The surface that this nanobody covered on its target, acylphosphatase from Methanothrix thermoacetophila, consisted of a helix and the edge of a neighboring β-sheet. It offered hydrophobic side chains, several charged ones, and a strand with backbone free for hydrogen bonding. Every structure and every effect on binding described here was predicted by computation, and none was measured.

Target sequence: MTICVRVRVSGRVQGVGYRYYTTTHAKALGVKGWIRNLPGGGVEAVLEGERKSVGELLGLMKSGPSGAMVSGMEIAEVECKGHDDFKIIY

Starting nanobody sequence: EVQLVESGGGLVQPGRSLTLSCAASGFTIDSVLMGWYRQAPGKQRELVAAIVFDVLNYADSVKGRFTISRDNAKNSIYLQMNSLRPEDTALYYCAKGRSNTIGSIDPAEYDYWGQGTQVTVSS

A model of the two together, with the target as the first chain:
């Protein structure tokens, strides 16, 4: 079953390889969508894929790379847009 | 009407285990932020564990000893408490999040609460 979520991540998550880390795992899990830095210092992503794969990616995003510190994650289910890759956007 | 009913508390010796249950009604828990809080006498409620989707958050004092889980078929969450210590003595509450923001420890992020179940660990 395909699900789509928007996630907003707070904490020390810019300048620490967070988007690259997330993109690498998304591609390995077959999750589509995008990720971007927010002007205020957080990260926003849309994740589209199998429920199990999206859940695994969300767990990896909560952990983050070794330089990151995630203080919170806001997760909302959204409409699927039919993404065909996972990319960093600006 | 949203209701949360905790059960499974009791008196146990240090080092033993307990499993707490929280049955939810009035909503489906599968995509909703759910949490366990505890309150010792004279203290404020403190976060123990929270879950939304497959994302988990634990208080540092319970990491490695406590496990939160969710059973969507029973519309329930659980708290497996291992290696209990006297400082774990508290009234344990189940809570439903106002939004799906995990990571916050602020009780104001939760809009419905159960009545609590008492856990007492005798030294």
């Amino acid at each position: 079953m395909t699900i789509c979520v928007r996630v907003r991540v707070s904490g020390r998550v810019q300048g620490v390889g967070y988007r690259y880390y997330t993109t690498t795992h998304a591609k390995a899990l077959g999750v589509k969508g995008w990720i971007r830095n927010l002007p205020g210092g957080g990260v926003e992503a849309v994740l589209e894929g199998e429920r199990k794969s999206v859940g695994e990616l969300l767990g990896l995003m909560k952990s983050g790379p070794s330089g990151a510190m995630v203080s919170g994650m806001e997760i909302a289910e959204v409409e699927c847009k039919g993404h065909d890759d996972f990319k960093i956007i600006y | 009407e949203v209701q949360l009913v905790e059960s499974g508390g009791g008196l146990v010796q240090p080092g033993r285990s307990l499993t707490l249950s929280c049955a939810a009604s009035g909503f489906t828990i599968d995509s909703v932020l759910m949490g366990w809080y505890r309150q010792a006498p004279g203290k404020q409620r403190e976060l123990v564990a929270a879950i939304v989707f497959d994302v988990l958050n634990y208080a540092d004092s319970v990491k490695g000893r406590f496990t939160i889980s969710r059973d969507n078929a029973k519309n329930s969450i659980y708290l497996q408490m291992n290696s209990l210590r006297p400082e774990d003595t508290a009234l344990y509450y189940c809570a439903k999040g106002r939004s799906n923001t995990i990571g916050s420890i602020d009780p104001a992020e939760y809009d419905y609460w159960g009545q609590g179940t008492q856990v007492t660990v005798s030294s």

Residues were numbered sequentially along each chain, without an antibody numbering scheme. In the starting model, the binder's CDR2 lay against the helix: F53 met target L58 and I75, D54 met target G55, and V55 met target L58, K62 and M73. CDR3 followed the strand, where N100 and I102 made main-chain hydrogen bonds with target I75 and M73, respectively. In CDR1, the backbone of D30 bonded to target R51, which also lay near the like charge of the binder's framework R70. This design was the first lead, and each variant was built on, and compared with, the current lead.

V55W/N100I was computed to be unfavorable. V55 had nestled among target L58, K62 and M73 while N100 paired with the backbone of target I75, but the variant could not be placed reliably on the target. Tryptophan may have been too large for the valine's site, although its effect could not be separated from that of the CDR3 mutation.

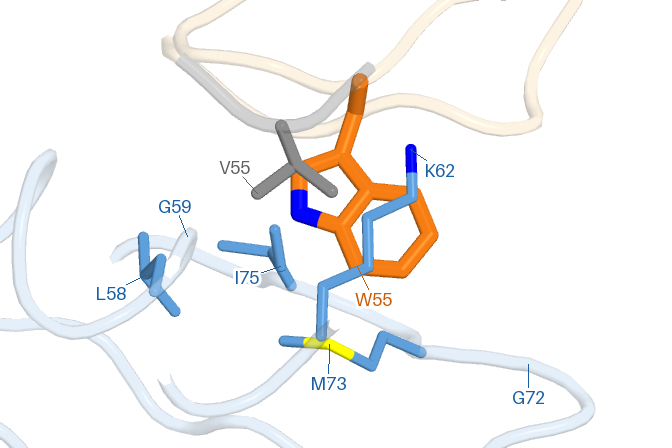
V55W is shown near target L58, K62 and M73, with the old side chain in gray, the new one in orange and target residues in blue. Here and below, any dashes link polar atoms that lie close in one sampled model; the text counts only contacts that most of the models share.

With I102M/G103Q, the modelled interface deteriorated. In CDR3, I102 had bonded through its backbone to target M73, and G103 had grazed target S71 and G72. No dependable binding mode remained. One possible cause was the loss of isoleucine's β-branching, which favors the extended backbone needed for strand pairing.

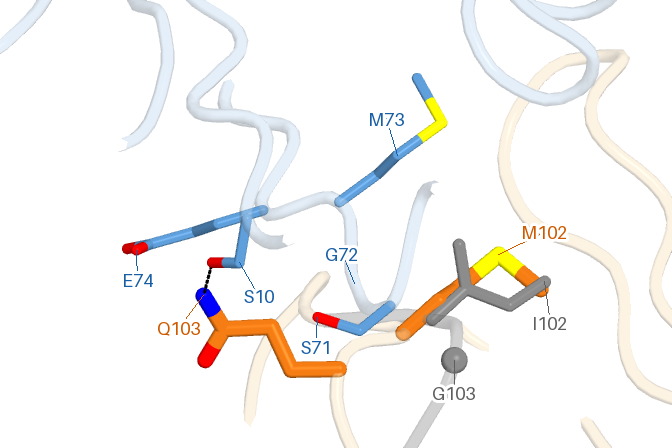
I102M/G103Q is shown with target S71, G72, M73 and E74.

F53Y/N57L/I102H was far inferior by the score. It altered both loops at once: F53 had rested on target L58 and I75, N57 had just reached target K62, and I102 had paired with target M73. The resulting complex was too uncertain for new contacts to be read, and no single mutation could be blamed.

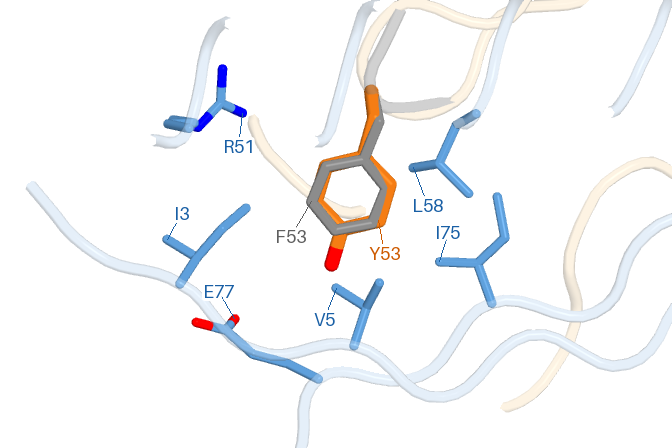
F53Y is shown among target V5, L58 and I75, with the variant laid onto the earlier design's pose.

N100Q was computed to be unfavorable. Asparagine at this CDR3 position had shared a main-chain hydrogen bond with target I75, whereas glutamine left the binder's position in doubt. The mutation kept the amide and added only a methylene, so the backbone contact did not explain the loss. The longer side chain perhaps fitted less well beside the strand.

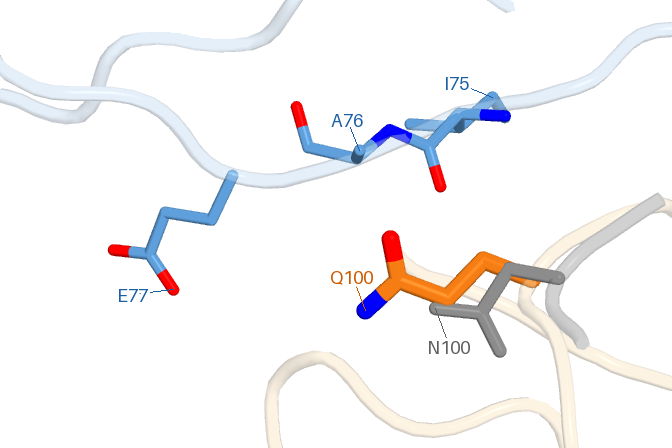
N100Q is shown beside target I75, A76 and E77.

G103I left the modelled interface about as good as before, and the current lead was kept. Glycine had only skimmed target S71 and G72, while isoleucine packed against both and against target K62. Binder N100 and I102 also gained packing on target I75 and M73, respectively, but F53 lost its contact with target L58. Gains along CDR3 may have been offset by that loss in CDR2.

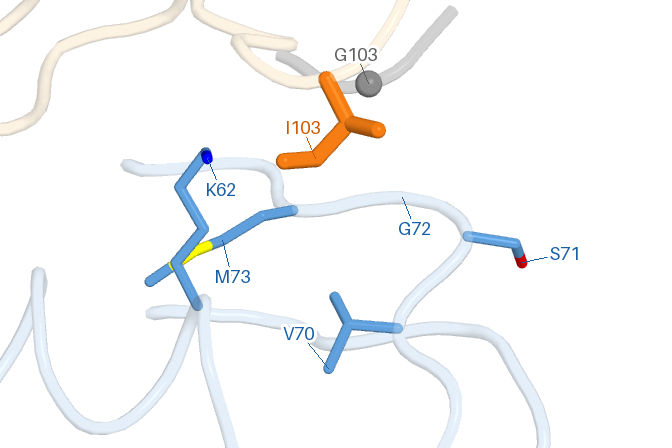
G103I is shown with target K62, S71 and G72.

The modelled interface deteriorated with I102A. The listed contact of isoleucine had been a main-chain hydrogen bond to target M73, which alanine could also make in principle, yet no trustworthy pose emerged. The side chain therefore seemed to matter, possibly by holding CDR3 extended or by sheltering that bond from water.

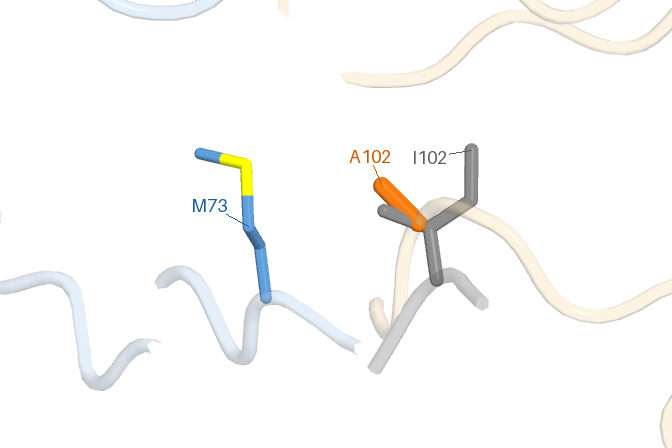
I102A is shown next to target M73.

N100S was roughly level by the score and was not adopted. Serine preserved the main-chain bond with target I75, added a hydrogen bond to that residue's backbone, and packed against it. A compact side chain evidently fitted here, although the extra contacts brought no clear predicted benefit.

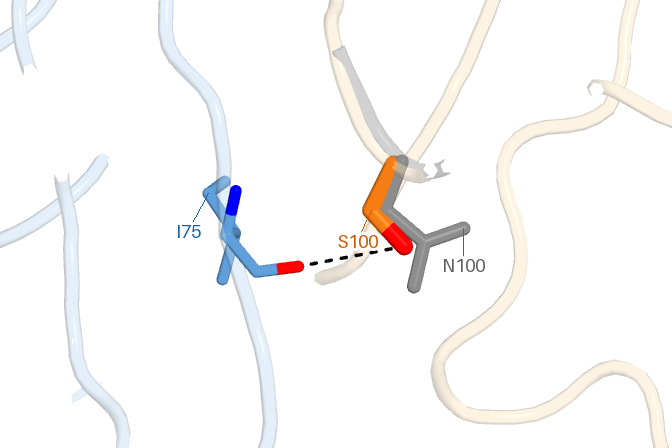
N100S is shown next to target I75.

V52L was computed to be strongly favorable and became the current lead. Valine at this CDR2 position had scarcely reached target I75, whereas leucine, one carbon longer, packed against it. The likely gain was better burial of a hydrophobic residue that binder F53 and N100 already contacted, at no cost in buried polar groups.

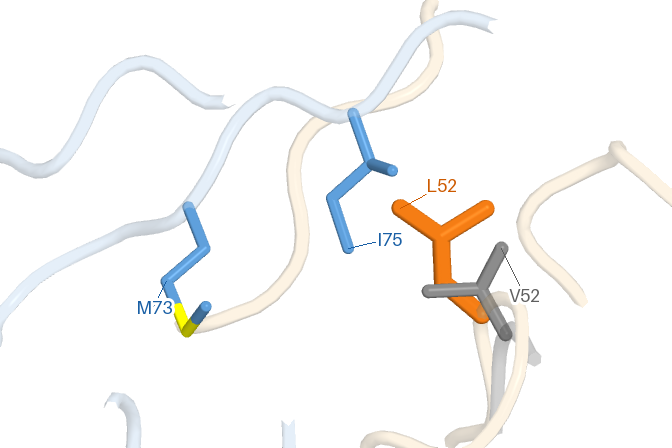
V52L is shown with target M73 and I75.

V55E, made on the lead that now carried L52, was far inferior by the score. Valine had fitted against target L58, K62 and M73, and with glutamate the model found no convincing arrangement. Although the lysine offered an opposite charge, stripping water from a carboxylate beside leucine and methionine probably cost more than an ion pair could repay.

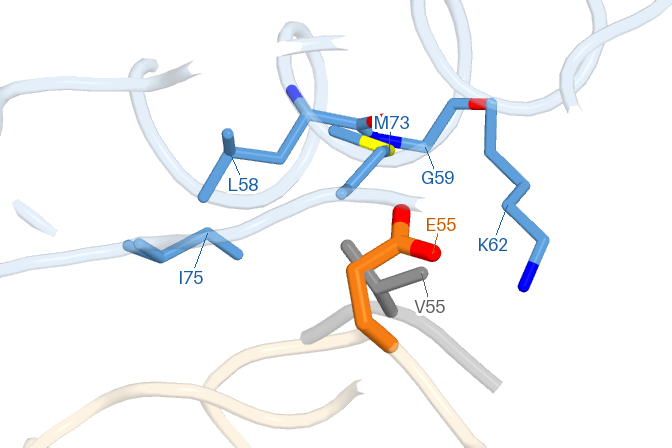
V55E is shown among target L58, K62 and M73.

With L52F/S104F, the modelled interface deteriorated sharply. L52 had packed against target I75, and S104 in CDR3 had brushed target S71. Neither phenylalanine could be located with confidence relative to the target. A rigid ring may have overfilled the leucine's space or crowded the rim of the interface, and the pair did not distinguish these possibilities.

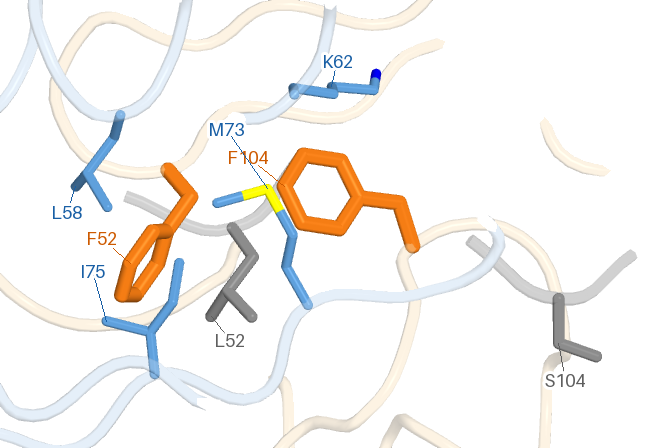
L52F/S104F is shown with target L58, K62, M73 and I75.

L56V was inferior by the score. Both residues made only glancing contact with target K62, so the local contacts did not account for the result. Elsewhere, the close approach of binder R70 to target R51, absent from the current lead, returned. A small shift of CDR2 may have brought these positive charges together.

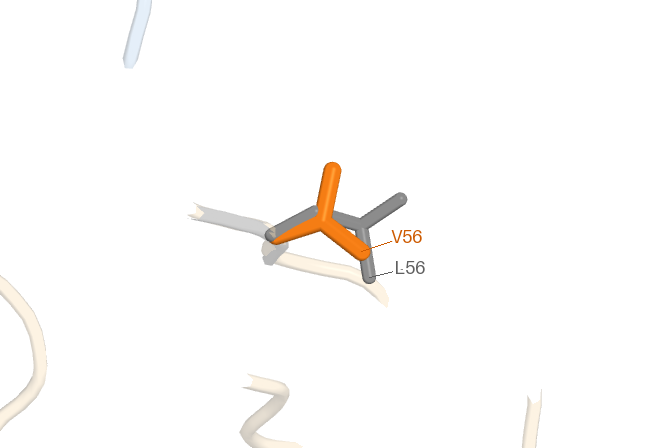
L56V is shown with no target residue close enough to be drawn.

L52A/T101V was computed to be highly unfavorable. L52 had covered target I75, and T101 in CDR3 had lain against target M73 and E74, but the variant had no well-defined placement. Cutting leucine back to alanine plausibly removed the packing gained with V52L, though the loss of the threonine hydroxyl could also have contributed.

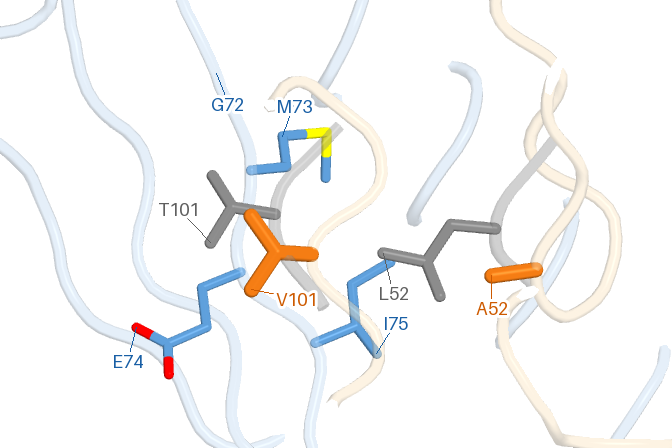
L52A/T101V is shown with target M73, E74 and I75.

The modelled interface improved with V32T/F53Y/T101S, and all three mutations joined L52 in the current lead. F53 had by then been resting on target V5 and I75, and tyrosine kept both while adding target L58. S101 retained the contact with target E74 but gave up target M73, and position 32 in CDR1 had no consistent target contact before or after. Binder D30 and D54 each gained a salt bridge to target R51, although binder R70 also drew near that arginine. Broader aromatic packing and the ion pairs were plausible sources of the gain, but no mutation could be credited alone.

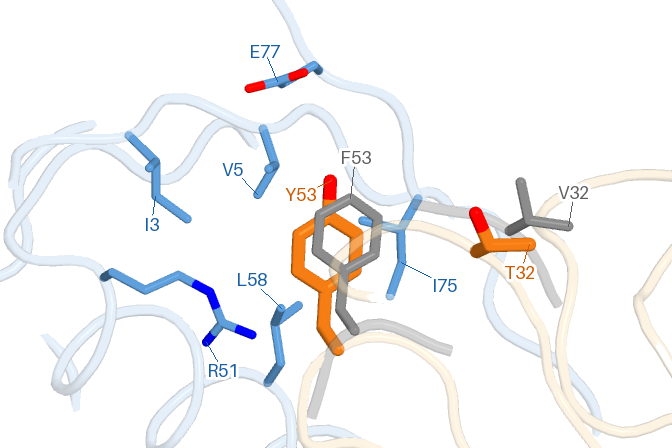
V32T/F53Y is shown with target V5, R51, L58 and I75.

S101R/G103D was far inferior by the score. S101 had contacted target E74, and G103 had sat lightly against target S71 and G72. With two new charges in CDR3, the prediction no longer settled on a pose. Arginine could in principle complement the target glutamate, whereas aspartate may have been costly to desolvate against the strand, but the two effects were not separated here.

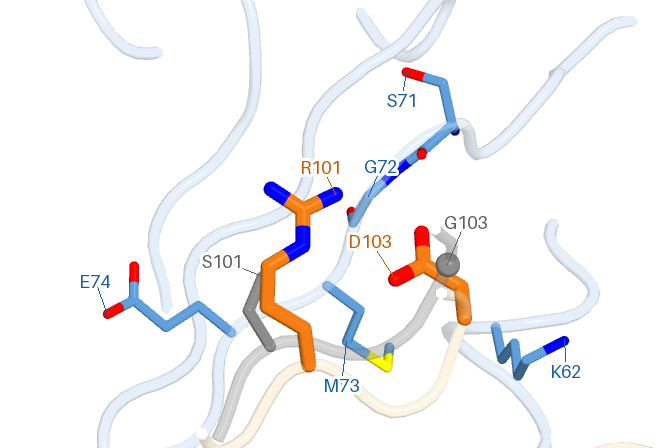
S101R/G103D is shown with target K62, S71, G72 and E74.

Y53L/I102R/G103I caused the modelled interface to deteriorate severely. Y53 had spanned target V5, L58 and I75, I102 had both bonded to and packed against target M73, and G103 had lain at the edge of target S71 and G72. The new contacts could not be established. Since G103I had been neutral on an earlier lead, suspicion fell on the loss of the aromatic ring and on the charge replacing I102.

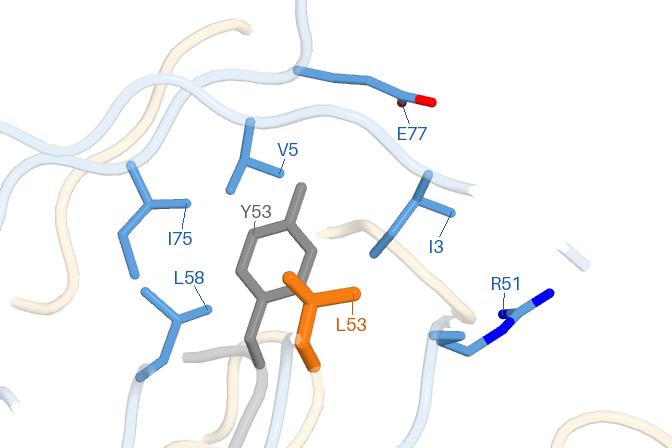
Y53L is shown among target I3, V5, L58 and I75.

D30S was computed to be unfavorable. The CDR1 aspartate had formed a salt bridge with target R51, which serine hardly touched. The bridge from binder D54 to the same arginine disappeared as well, suggesting that D30 had helped hold it where both carboxylates could reach.

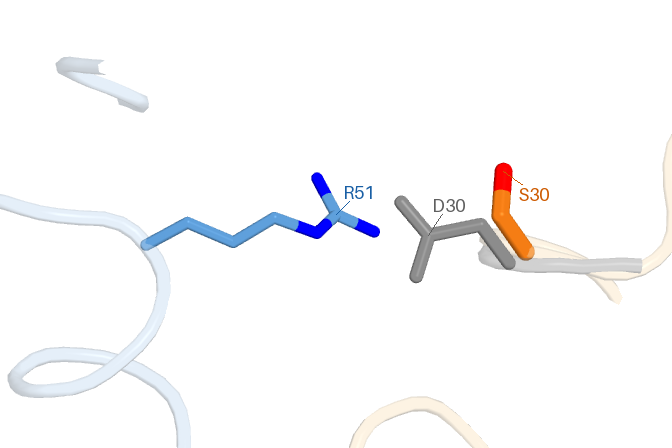
D30S is shown next to target R51.

By the score, N57R/N100S/G103P was much inferior. N57 had made marginal contact with target K62, N100 had paired with target I75, and G103 had skirted target S71 and G72. No reliable complex was obtained. N100S alone had been tolerated earlier, so the likelier causes were an arginine placed near the target lysine or a proline restricting the backbone where glycine had been.

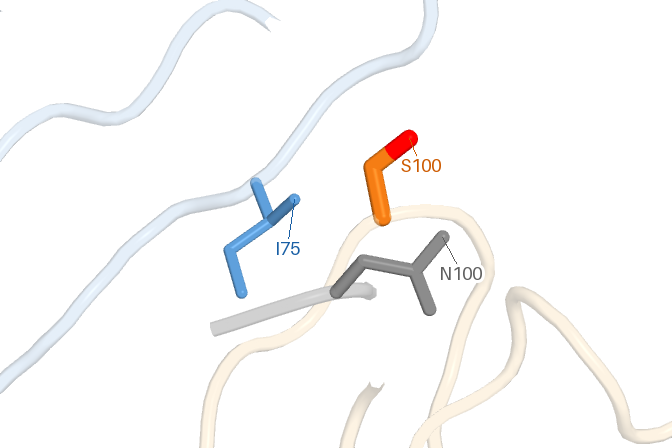
N100S is shown beside target I75, with the variant laid onto the earlier design's pose.

N100P/S101R was superior by the score and became the current lead. Proline kept the main-chain hydrogen bond with target I75, presumably through its carbonyl since it has no amide hydrogen, and added packing on that residue. Its ring may also have steadied CDR3. R101 lay against target E74 as serine had, with a complementary charge but no modelled salt bridge. Neither mutation was isolated, although the tolerance of arginine here pointed toward G103D as the problem in S101R/G103D.

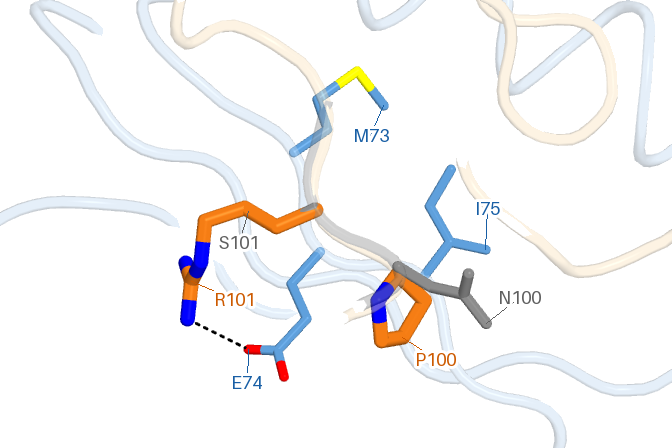
N100P/S101R is shown with target M73, E74 and I75.

That variant was the best design overall. It differed from the start by V32T/V52L/F53Y/N100P/T101R, was far superior to it by the score, and had a confidently predicted interface.

Final nanobody sequence: EVQLVESGGGLVQPGRSLTLSCAASGFTIDSTLMGWYRQAPGKQRELVAAILYDVLNYADSVKGRFTISRDNAKNSIYLQMNSLRPEDTALYYCAKGRSPRIGSIDPAEYDYWGQGTQVTVSS

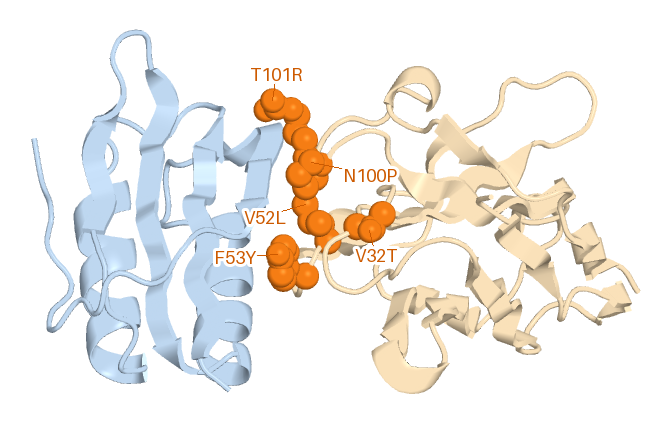
The whole final complex is shown with the target in pale blue, the binder in pale orange and the side chains that differ from the start as orange spheres.

The predictions favored a binder that covered the hydrophobic patch around target L58, M73 and I75 with CDR2 while pairing CDR3 with the adjacent strand. Leucine at binder position 52, long enough to reach target I75, gave the clearest single gain. Position 53 was aromatic in every lead, with the final tyrosine lying on target I3, L58 and I75, and position 55 was best served by the small, nonpolar valine. In CDR3, the models favored keeping the main-chain bonds to target I75 and M73, with a compact residue such as proline, asparagine or serine at 100 and isoleucine at 102. Position 101 accepted arginine beside target E74. Acidic residues at binder positions 30 and 54 suited target R51, although only D54 retained its salt bridge in the final model.

The predictions disfavored a negative charge at binder position 55, glutamine at 100, and the substitutions that trimmed D30, L56 or I102. Variants with tryptophan at 55, phenylalanine or alanine at 52, leucine at 53, or aspartate or proline at 103 also fared poorly, but always alongside other mutations, which made those warnings less certain.